# Editing a helical minibinder against a CheW-like domain

The target, a CheW-like domain-containing protein from Spirochaetota: MAEAISGRYLTFVLADELFAVPVGRVEVVLEMQRVTRVPNALPFIRGVTNHRGSVIPVVDPLLRLEGVPVDLEADPAIIVLQLDFSGEALSIGMLADGVREVMDLEQSMIEAPPRLGGRMDSRFIQGIGKTPGGFVVILDLDAAFAATSDGVAS

The starting binder, a 65-residue miniprotein: RIRKMLEESTKELLKLASDKLNERFSDETAKQIKIFIEFFFGDNPKDEKKVEEIVDFFIEFFKEQ

Folding the sequences together gives this model.
């Protein structure tokens, strides 16, 4: 049974595939700006950037999902998101090749992710949205980036 | 075991790093940096020198802001 629920989603592109996250988790979308590398950080962390005097970590969902980094020289977007990390709200920047539109997904449009030989780790996928324009992959932000409450996924 | 002792030592080092950060930054900023250190390295920081380097990195990074 899919854990993704109906609602409003921001859609974005990674490696020519369409992805979505709940719009309620999105704070702002930024144009590409300097990302300063943090040495010895977890593999999916590309570094930090400054937004309005605040430091935000920058994570790479393509690297997390498929082991291929987003190309920073192609001017990706940075989607600023809220995570719940260790009981604290944490703003992070998520790289995307491009941002698309906000769309409404009804529950009847949402299906469980297919079981496909481990190409894309289903731990990070909340579901698949069927839209008139095609399929959209719904990310599980907390599973992908936040090493959540039970620690077993880590 | 040795790894558990290092993890406990790492928590003490992070506590000392927190004190160093509070000398330079507001309580809110120091708390934010501590959360980032945990986020960046998970539950397994490797050694004292690397923790010091991370603290120095953030001090320098915030100076440029």
């Amino acid at each position: 049974m899919a854990e993704a629920i109906s609602g409003r989603y921001l859609t974005f592109v990674l490696a020519d595939e369409l992805f979505a996250v709940p719009v309620g988790r999105v704070e702002v979308v930024l144009e590409m700006q300097r990302v300063t590398r943090v040495p010895n950080a977890l593999p999916f962390i590309r570094g930090v950037t400054n937004h309005r005097g605040s430091v935000i970590p920058v994570v790479d969902p393509l690297l997390r999902l498929e082991g291929v980094p987003v190309d920073l020289e192609a001017d990706p977007a940075i989607i600023v998101l809220q995570l719940d990390f260790s009981g604290e709200a944490l703003s992070i920047g998520m790289l995307a090749d491009g941002v698309r539109e906000v769309m409404d997904l009804e529950q009847s449009m949402i299906e469980a992710p297919p079981r496909l030989g481990g190409r894309m780790d289903s731990r990070f996928i909340q579901g698949i949205g069927k839209t008139p324009g095609g399929f959209v992959v719904i990310l599980d932000l907390d599973a992908a980036f936040a090493a959540t409450s039970d620690g077993v996924a880590s | 075991r040795i790894r558990k002792m290092l993890e406990e030592s790492t928590k003490e080092l992070l506590k000392l790093a927190s004190d160093k950060l509070n000398e330079r930054f507001s309580d809110e900023t120091a708390k934010q940096i501590k959360i980032f250190i945990e986020f960046f390295f998970g539950d397994n920081p490797k050694d004292e020198k690397k923790v010091e380097e991370i603290v120095d990195f953030f001090i320098e990074f915030f100076k440029e802001q």

The site was a largely nonpolar surface of target strands and loops. From the binder's second helix, Phe39 lay among the target's Ile45, Pro57, Val59, Leu83, Phe85, Leu90 and Ile92, with Phe40 close by. The binder's third helix covered the target's Thr36, Val38, Val48 and Val55.

All structures and binding outcomes here were computed, and none was measured. Each mutant was made from, and compared with, the best design so far, called the parent. Edits always refer to binder residues.

## Phe61→Pro

With Phe61→Pro, the mutant was less likely to bind, by the model. In the binder's third helix, Phe61 had rested against the target's Thr36, Val48 and Val55, whereas the mutant could not be placed reliably on the target. Proline removes the aromatic ring and lacks the backbone NH that a helix uses for hydrogen bonding, so either loss may have mattered. The parent was kept.

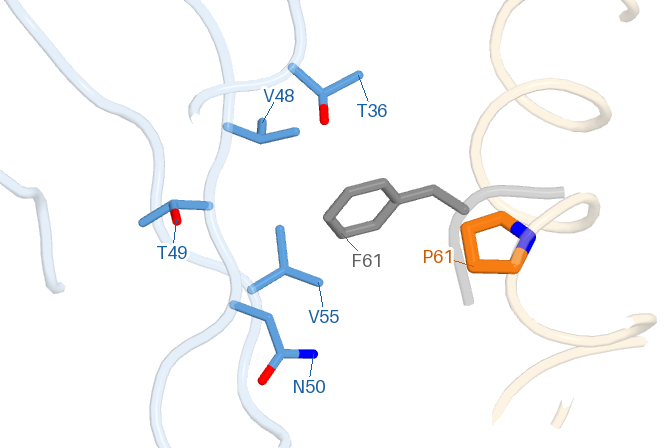
Phe61→Pro near the target's Thr36, Val48 and Val55, with the mutant laid onto the parent's pose, the old side chain gray, the new one orange and target residues blue. In every panel, a dashed line is a polar contact in that particular model; the description keeps to bonds found in a majority of the models.

## Lys50→Ile and Phe61→His

Computed binding went down when Lys50→Ile and Phe61→His were combined. Lys50, also in the third helix, had touched the target's Asn40, but the mutant had no dependable pose from which to read new contacts. Histidine is smaller and more polar than phenylalanine and may suit the target's valines less well, although the two edits could not be separated. Neither was retained.

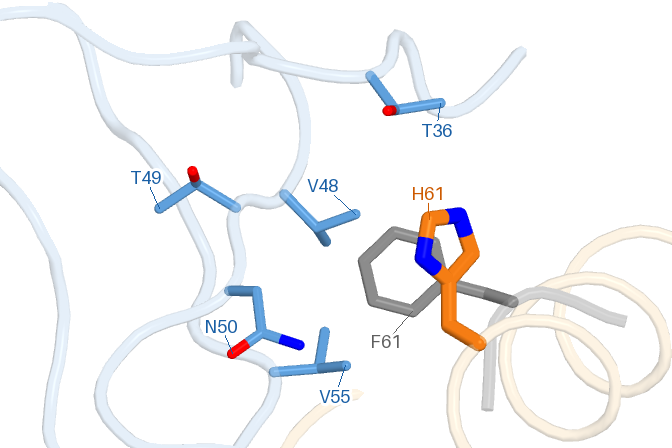
Phe61→His beside the target's Thr36, Val48 and Val55.

## Lys50→Asn

Lys50→Asn left computed binding about level. The asparagine maintained contact with the target's Asn40 and added a hydrogen bond to it. An exposed hydrogen bond often just replaces one with water, which may be why it brought no gain. Lysine stayed.

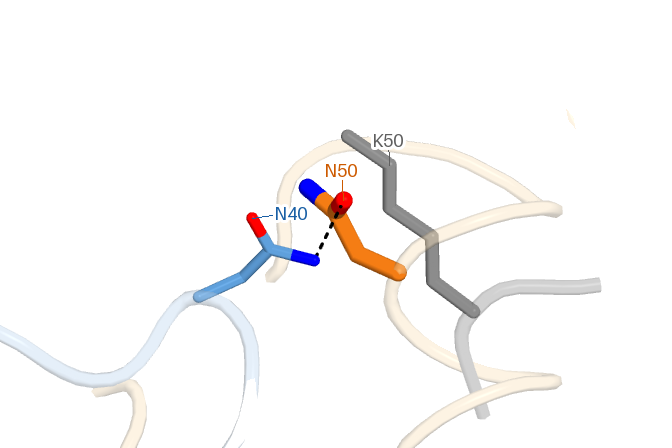
Lys50→Asn next to the target's Asn40.

## Phe36→His

The Phe36→His mutant was about as likely to bind as the parent, by the model. Phe36, in the second helix, had met the target's Val55, Pro57 and Leu90. Histidine still lay against Pro57 and Leu90 and formed a hydrogen bond to the backbone of Val55. That bond perhaps offset the loss of nonpolar surface. The edit was not adopted.

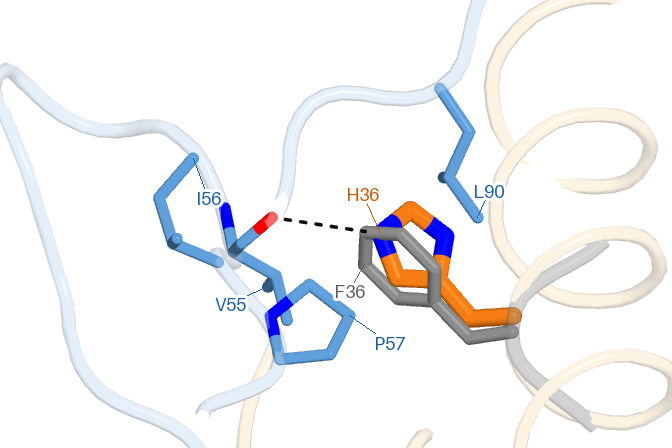
Phe36→His with the target's Val55, Pro57 and Leu90.

## Glu38→Gln and Phe41→Asp

Together, Glu38→Gln and Phe41→Asp made little difference to computed binding. Both lay in the second helix. Glutamine touched the target's Phe85 as glutamate had, while aspartate gave up the contact between Phe41 and the target's Asn40. The salt bridge from the binder's Lys31 to the target's Glu88 also disappeared. Unless opposing effects cancelled, neither lost contact contributed much. The parent remained unchanged.

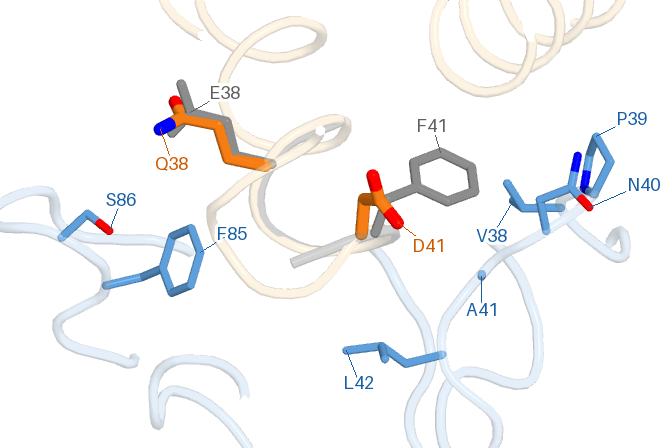
Glu38→Gln and Phe41→Asp, with target residues including Asn40 and Phe85.

## Phe41→Leu

Phe41→Leu gave a mutant expected to be a much stronger binder. Leucine touched the target's Asn40, just as phenylalanine had. Elsewhere, the binder's Asp43 reached the target's Thr148 and its Ile54 reached the target's Val38, while its Ile35 lost touch with the target's Glu88. A smaller side chain that was still nonpolar and well suited to a helix may have let the binder settle better, but the contacts did not fully explain so large a gain. This mutant became the parent.

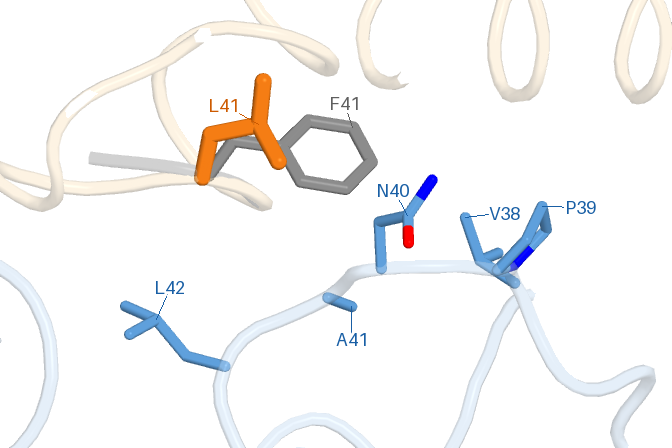
Phe41→Leu beside target residues Val38 to Leu42.

## Phe62→Ile

Computed binding held steady with Phe62→Ile. Near the end of the third helix, isoleucine took over the ring's contact with the target's Val55, and the binder's Asp43 shifted from the target's Thr148 to Ser149. An aromatic ring seemed unnecessary here. The edit was not carried forward.

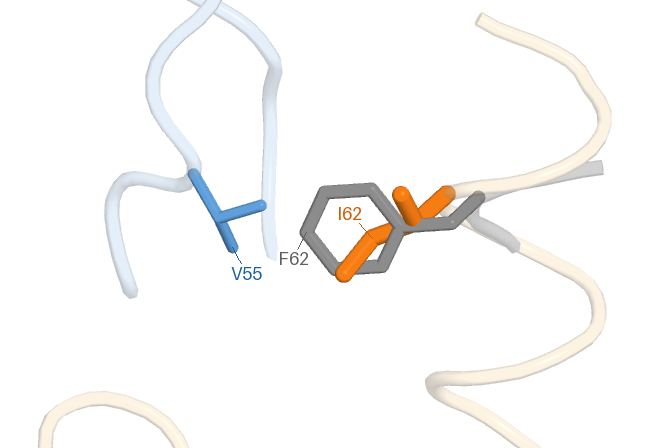
Phe62→Ile next to the target's Val55.

## Leu41→Pro and Phe61→Val

Pairing Leu41→Pro with Phe61→Val made the mutant far less likely to bind, by the model. Leu41 had touched the target's Asn40 and Phe61 had covered its Thr36, Val48 and Val55, but no trustworthy pose emerged for the mutant. Proline could have distorted the end of the second helix, and valine may have been too short to replace the ring. Either or both could have been responsible, and both were discarded.

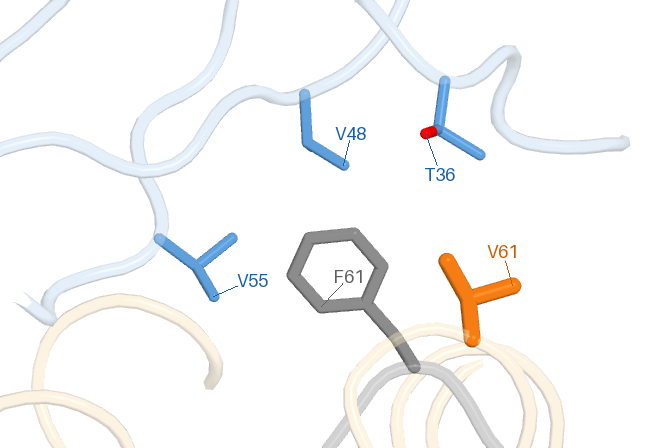
Phe61→Val with the target's Thr36, Val48 and Val55.

## Arg3→Ile

After Arg3→Ile, the design was expected to bind about as well as before. Arg3, in the first helix, had only grazed the target's Thr148 and Ser149, and isoleucine only brushed its Asp150. With so little contact either way, the charge apparently counted for little. The parent stood.

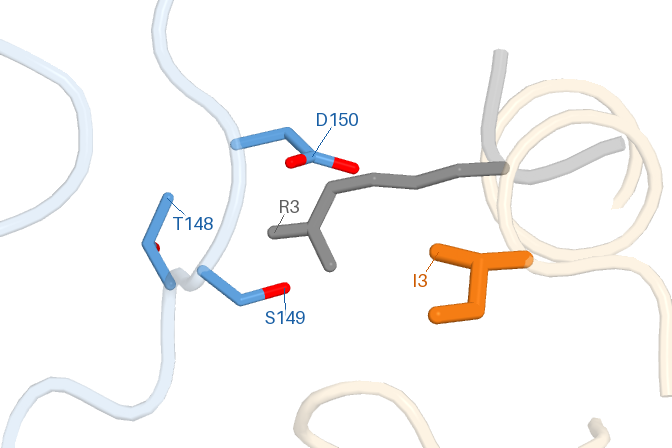
Arg3→Ile near the target's Thr148, Ser149 and Asp150.

## Met5→Lys

Met5→Lys produced no clear change in computed binding. Neither side chain made lasting contact with the target from this first-helix position, so the added charge presumably had no partner there. Methionine was retained.

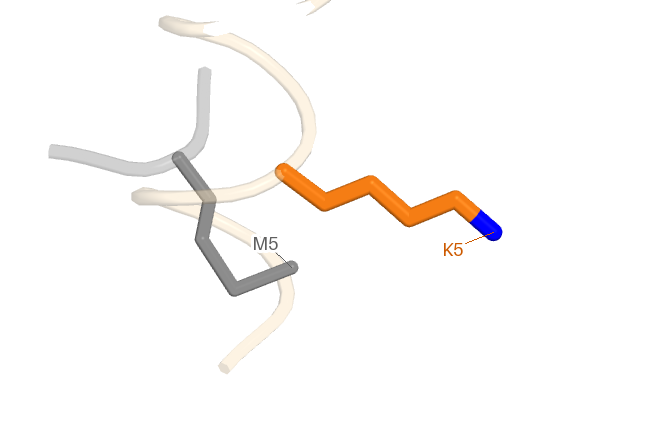
Met5→Lys, with the parent laid onto the mutant's pose and no target residue close enough to draw.

## Phe62→Leu

By the model, Phe62→Leu left the likelihood of binding much the same. Leucine only skimmed the target's Val55, against which phenylalanine had rested. As with isoleucine, the result suggested that this position asked little of its side chain. The parent was kept.

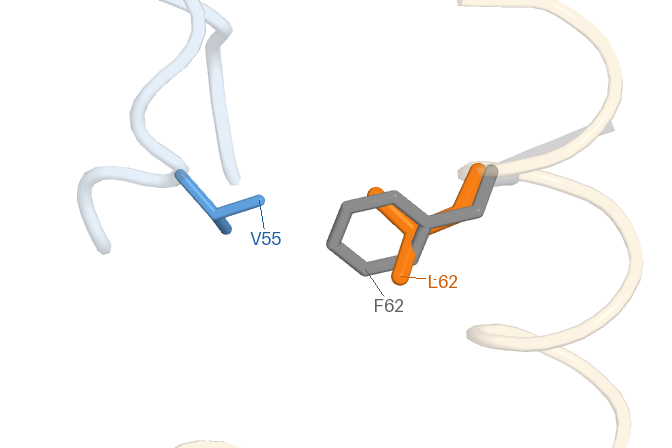
Phe62→Leu beside the target's Val55.

## Arg3→Lys and Phe61→Gln

The mutant carrying Arg3→Lys and Phe61→Gln was expected to be a weaker binder. Lysine lost the faint contacts of Arg3. Glutamine made only glancing contact with the target's Thr36 and none with Val48 or Val55. The binder's Phe57 also left the target's Arg37, and its Gln65 lost both packing and a hydrogen bond with the target's Asn50. Since position 3 had tolerated isoleucine, the likelier cause was a polar side chain failing to cover the valines, though this was not isolated. Both edits were dropped.

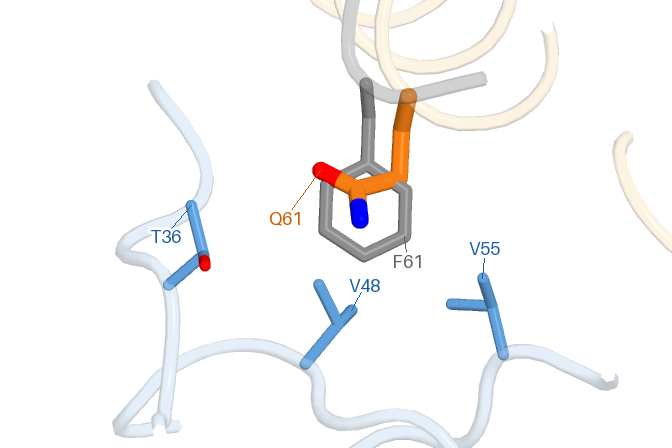
Phe61→Gln with the target's Thr36, Val48 and Val55.

## Phe40→Ile

Phe40→Ile sent computed binding sharply down. From the second helix, Phe40 had reached the target's Val38, Ala41, Ile45, Val48 and Pro57, and had formed a backbone-to-backbone hydrogen bond with the target's Leu42. Isoleucine preserved that bond but no longer reached Val48 or Pro57. The binder's Ile54 and Gln65 also came away from the target's Val38 and Asn50, respectively. Being nonpolar was evidently not enough, and the pocket probably needed the ring's length and flat shape. Phe40 stayed.

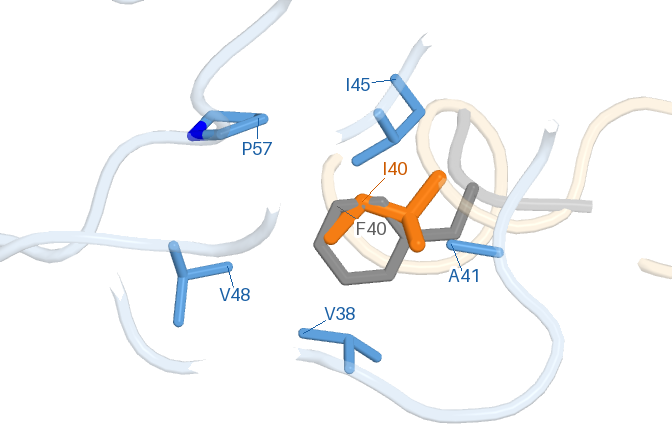
Phe40→Ile among the target's Val38, Ala41, Ile45, Val48 and Pro57.

## Phe36→Trp and Phe61→Tyr

Computed binding went up with Phe36→Trp and Phe61→Tyr. Tryptophan held on to the target's Val55 and Pro57 but not Leu90, and tyrosine preserved the contacts with its Thr36, Val48 and Val55. The target's Val48 gained the binder's Phe58 as a neighbor and lost its Phe40. The larger aromatic side chains may have fitted the surface more closely, but neither edit was tried alone, so the credit belonged to the pair. This mutant became the parent.

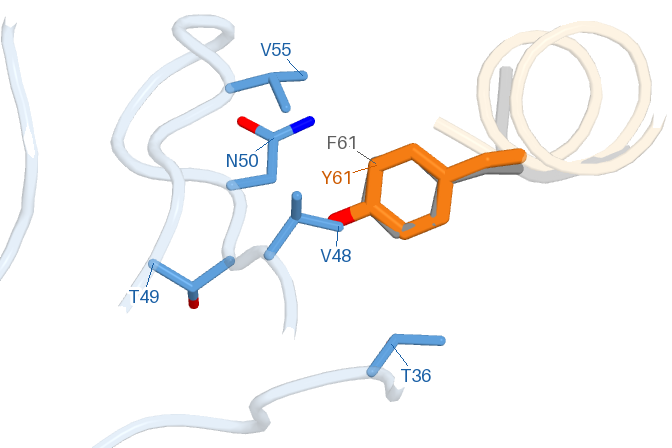
Phe61→Tyr beside the target's Thr36, Val48, Asn50 and Val55.

## Glu7→Gln and Tyr61→Arg

With Glu7→Gln and Tyr61→Arg, the mutant was expected to be a far weaker binder. Position 7, in the first helix, had no persistent target contact before or after. Arginine at 61 still touched the target's Thr36 but lost Val48 and Val55, and it brought a positive charge close to the target's Arg34. The binder's Phe40 again replaced its Phe58 against the target's Val48. Charge repulsion and lost nonpolar packing were plausible causes, although a contribution from Gln7 could not be excluded. Neither edit was kept.

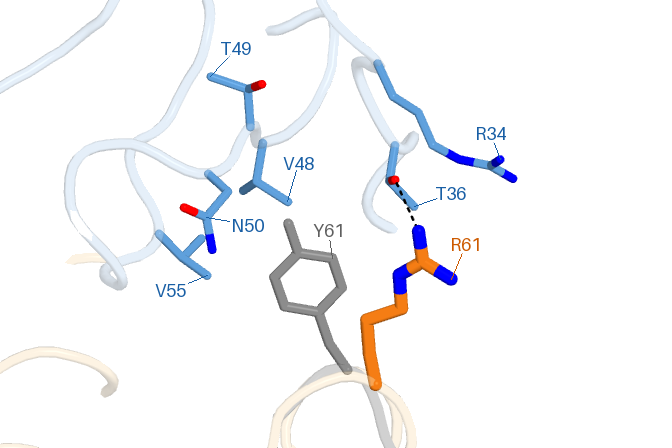
Tyr61→Arg with the target's Arg34, Thr36, Val48 and Val55.

## Lys50→Arg

Lys50→Arg had no appreciable effect on computed binding. Both residues lay against the target's Asn40 and made a backbone hydrogen bond with it. One long, positive side chain seemed to serve as well as the other, and lysine remained.

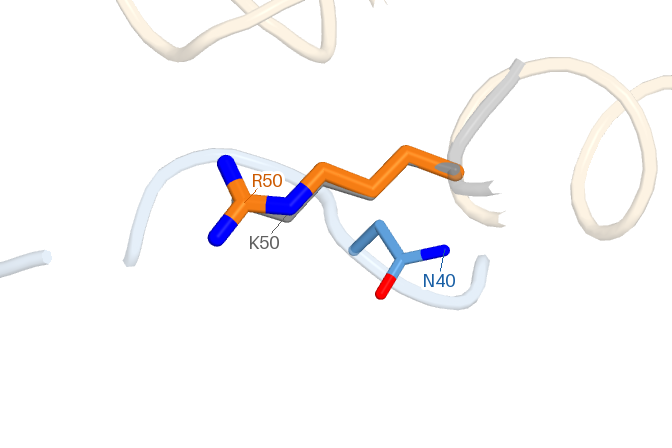
Lys50→Arg beside the target's Asn40.

## Arg3→Tyr

The Arg3→Tyr mutant was neither clearly more nor less likely to bind, by the model. In this parent, Arg3 formed a hydrogen bond with the target's Ser149, whereas tyrosine found no stable contact. Meanwhile, the binder's Tyr61 gained a hydrogen bond to the backbone of the target's Asn50. These changes may have balanced, or both may have been minor. The edit was set aside.

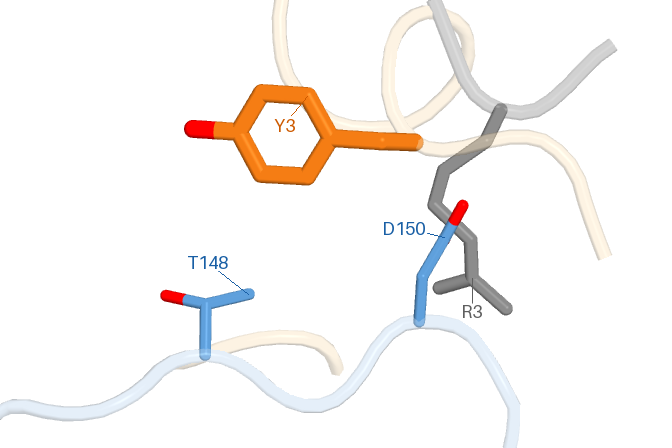
Arg3→Tyr near the target's Thr148 and Asp150, with the parent laid onto the mutant's pose.

## Glu38→Val

Computed binding was essentially unchanged by Glu38→Val. Valine leaned on the target's Phe85, as glutamate and glutamine had done. This contact seemed indifferent to charge, and a nonpolar side chain brought no advantage. The parent was retained.

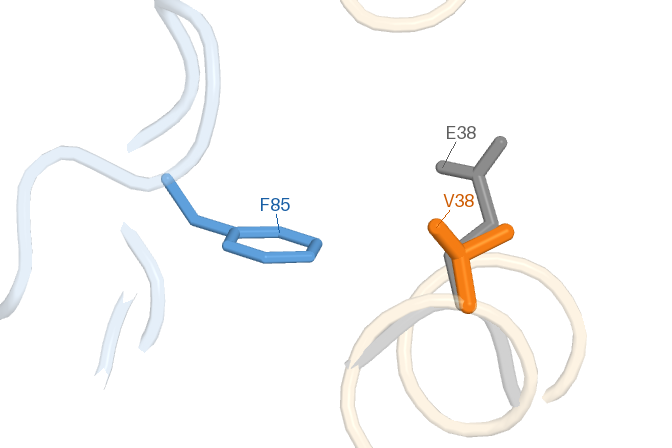
Glu38→Val next to the target's Phe85.

## The final design and what the target wants

The best design overall carried Phe36→Trp, Phe41→Leu and Phe61→Tyr. Its interface was predicted with confidence, and it was expected to be a far stronger binder than the starting design.

Its sequence: RIRKMLEESTKELLKLASDKLNERFSDETAKQIKIWIEFFLGDNPKDEKKVEEIVDFFIEYFKEQ

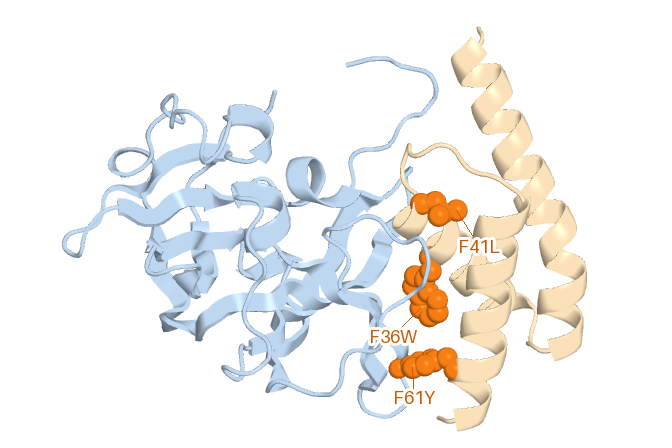
The final complex, with the target pale blue, the binder pale orange and the side chains that differ from the start as orange spheres.

The predictions favored a binder that covered the target's nonpolar surface with large rings. Binder position 40 did best with phenylalanine, which reached the target's Val38, Ala41, Ile45 and Pro57. Position 61 did best with phenylalanine or tyrosine over the target's Thr36, Val48 and Val55. The binder's Phe39 and Phe57 also made broad contacts, but their importance was never tested by an edit.

At binder position 41, beside the target's Asn40, the model strongly preferred leucine to phenylalanine. Position 36, over the target's Val55 and Pro57, accepted each ring tried, with tryptophan favored in combination with Tyr61. Binder positions 3, 5, 38, 50 and 62 each tolerated substitution without gain.

The predictions argued against shortening Phe40 to isoleucine and against proline at position 61. Less directly, because those edits came in pairs, they also disfavored proline at 41 and a small, strongly polar or positive side chain at 61, where the target presented valines and the nearby charge of Arg34.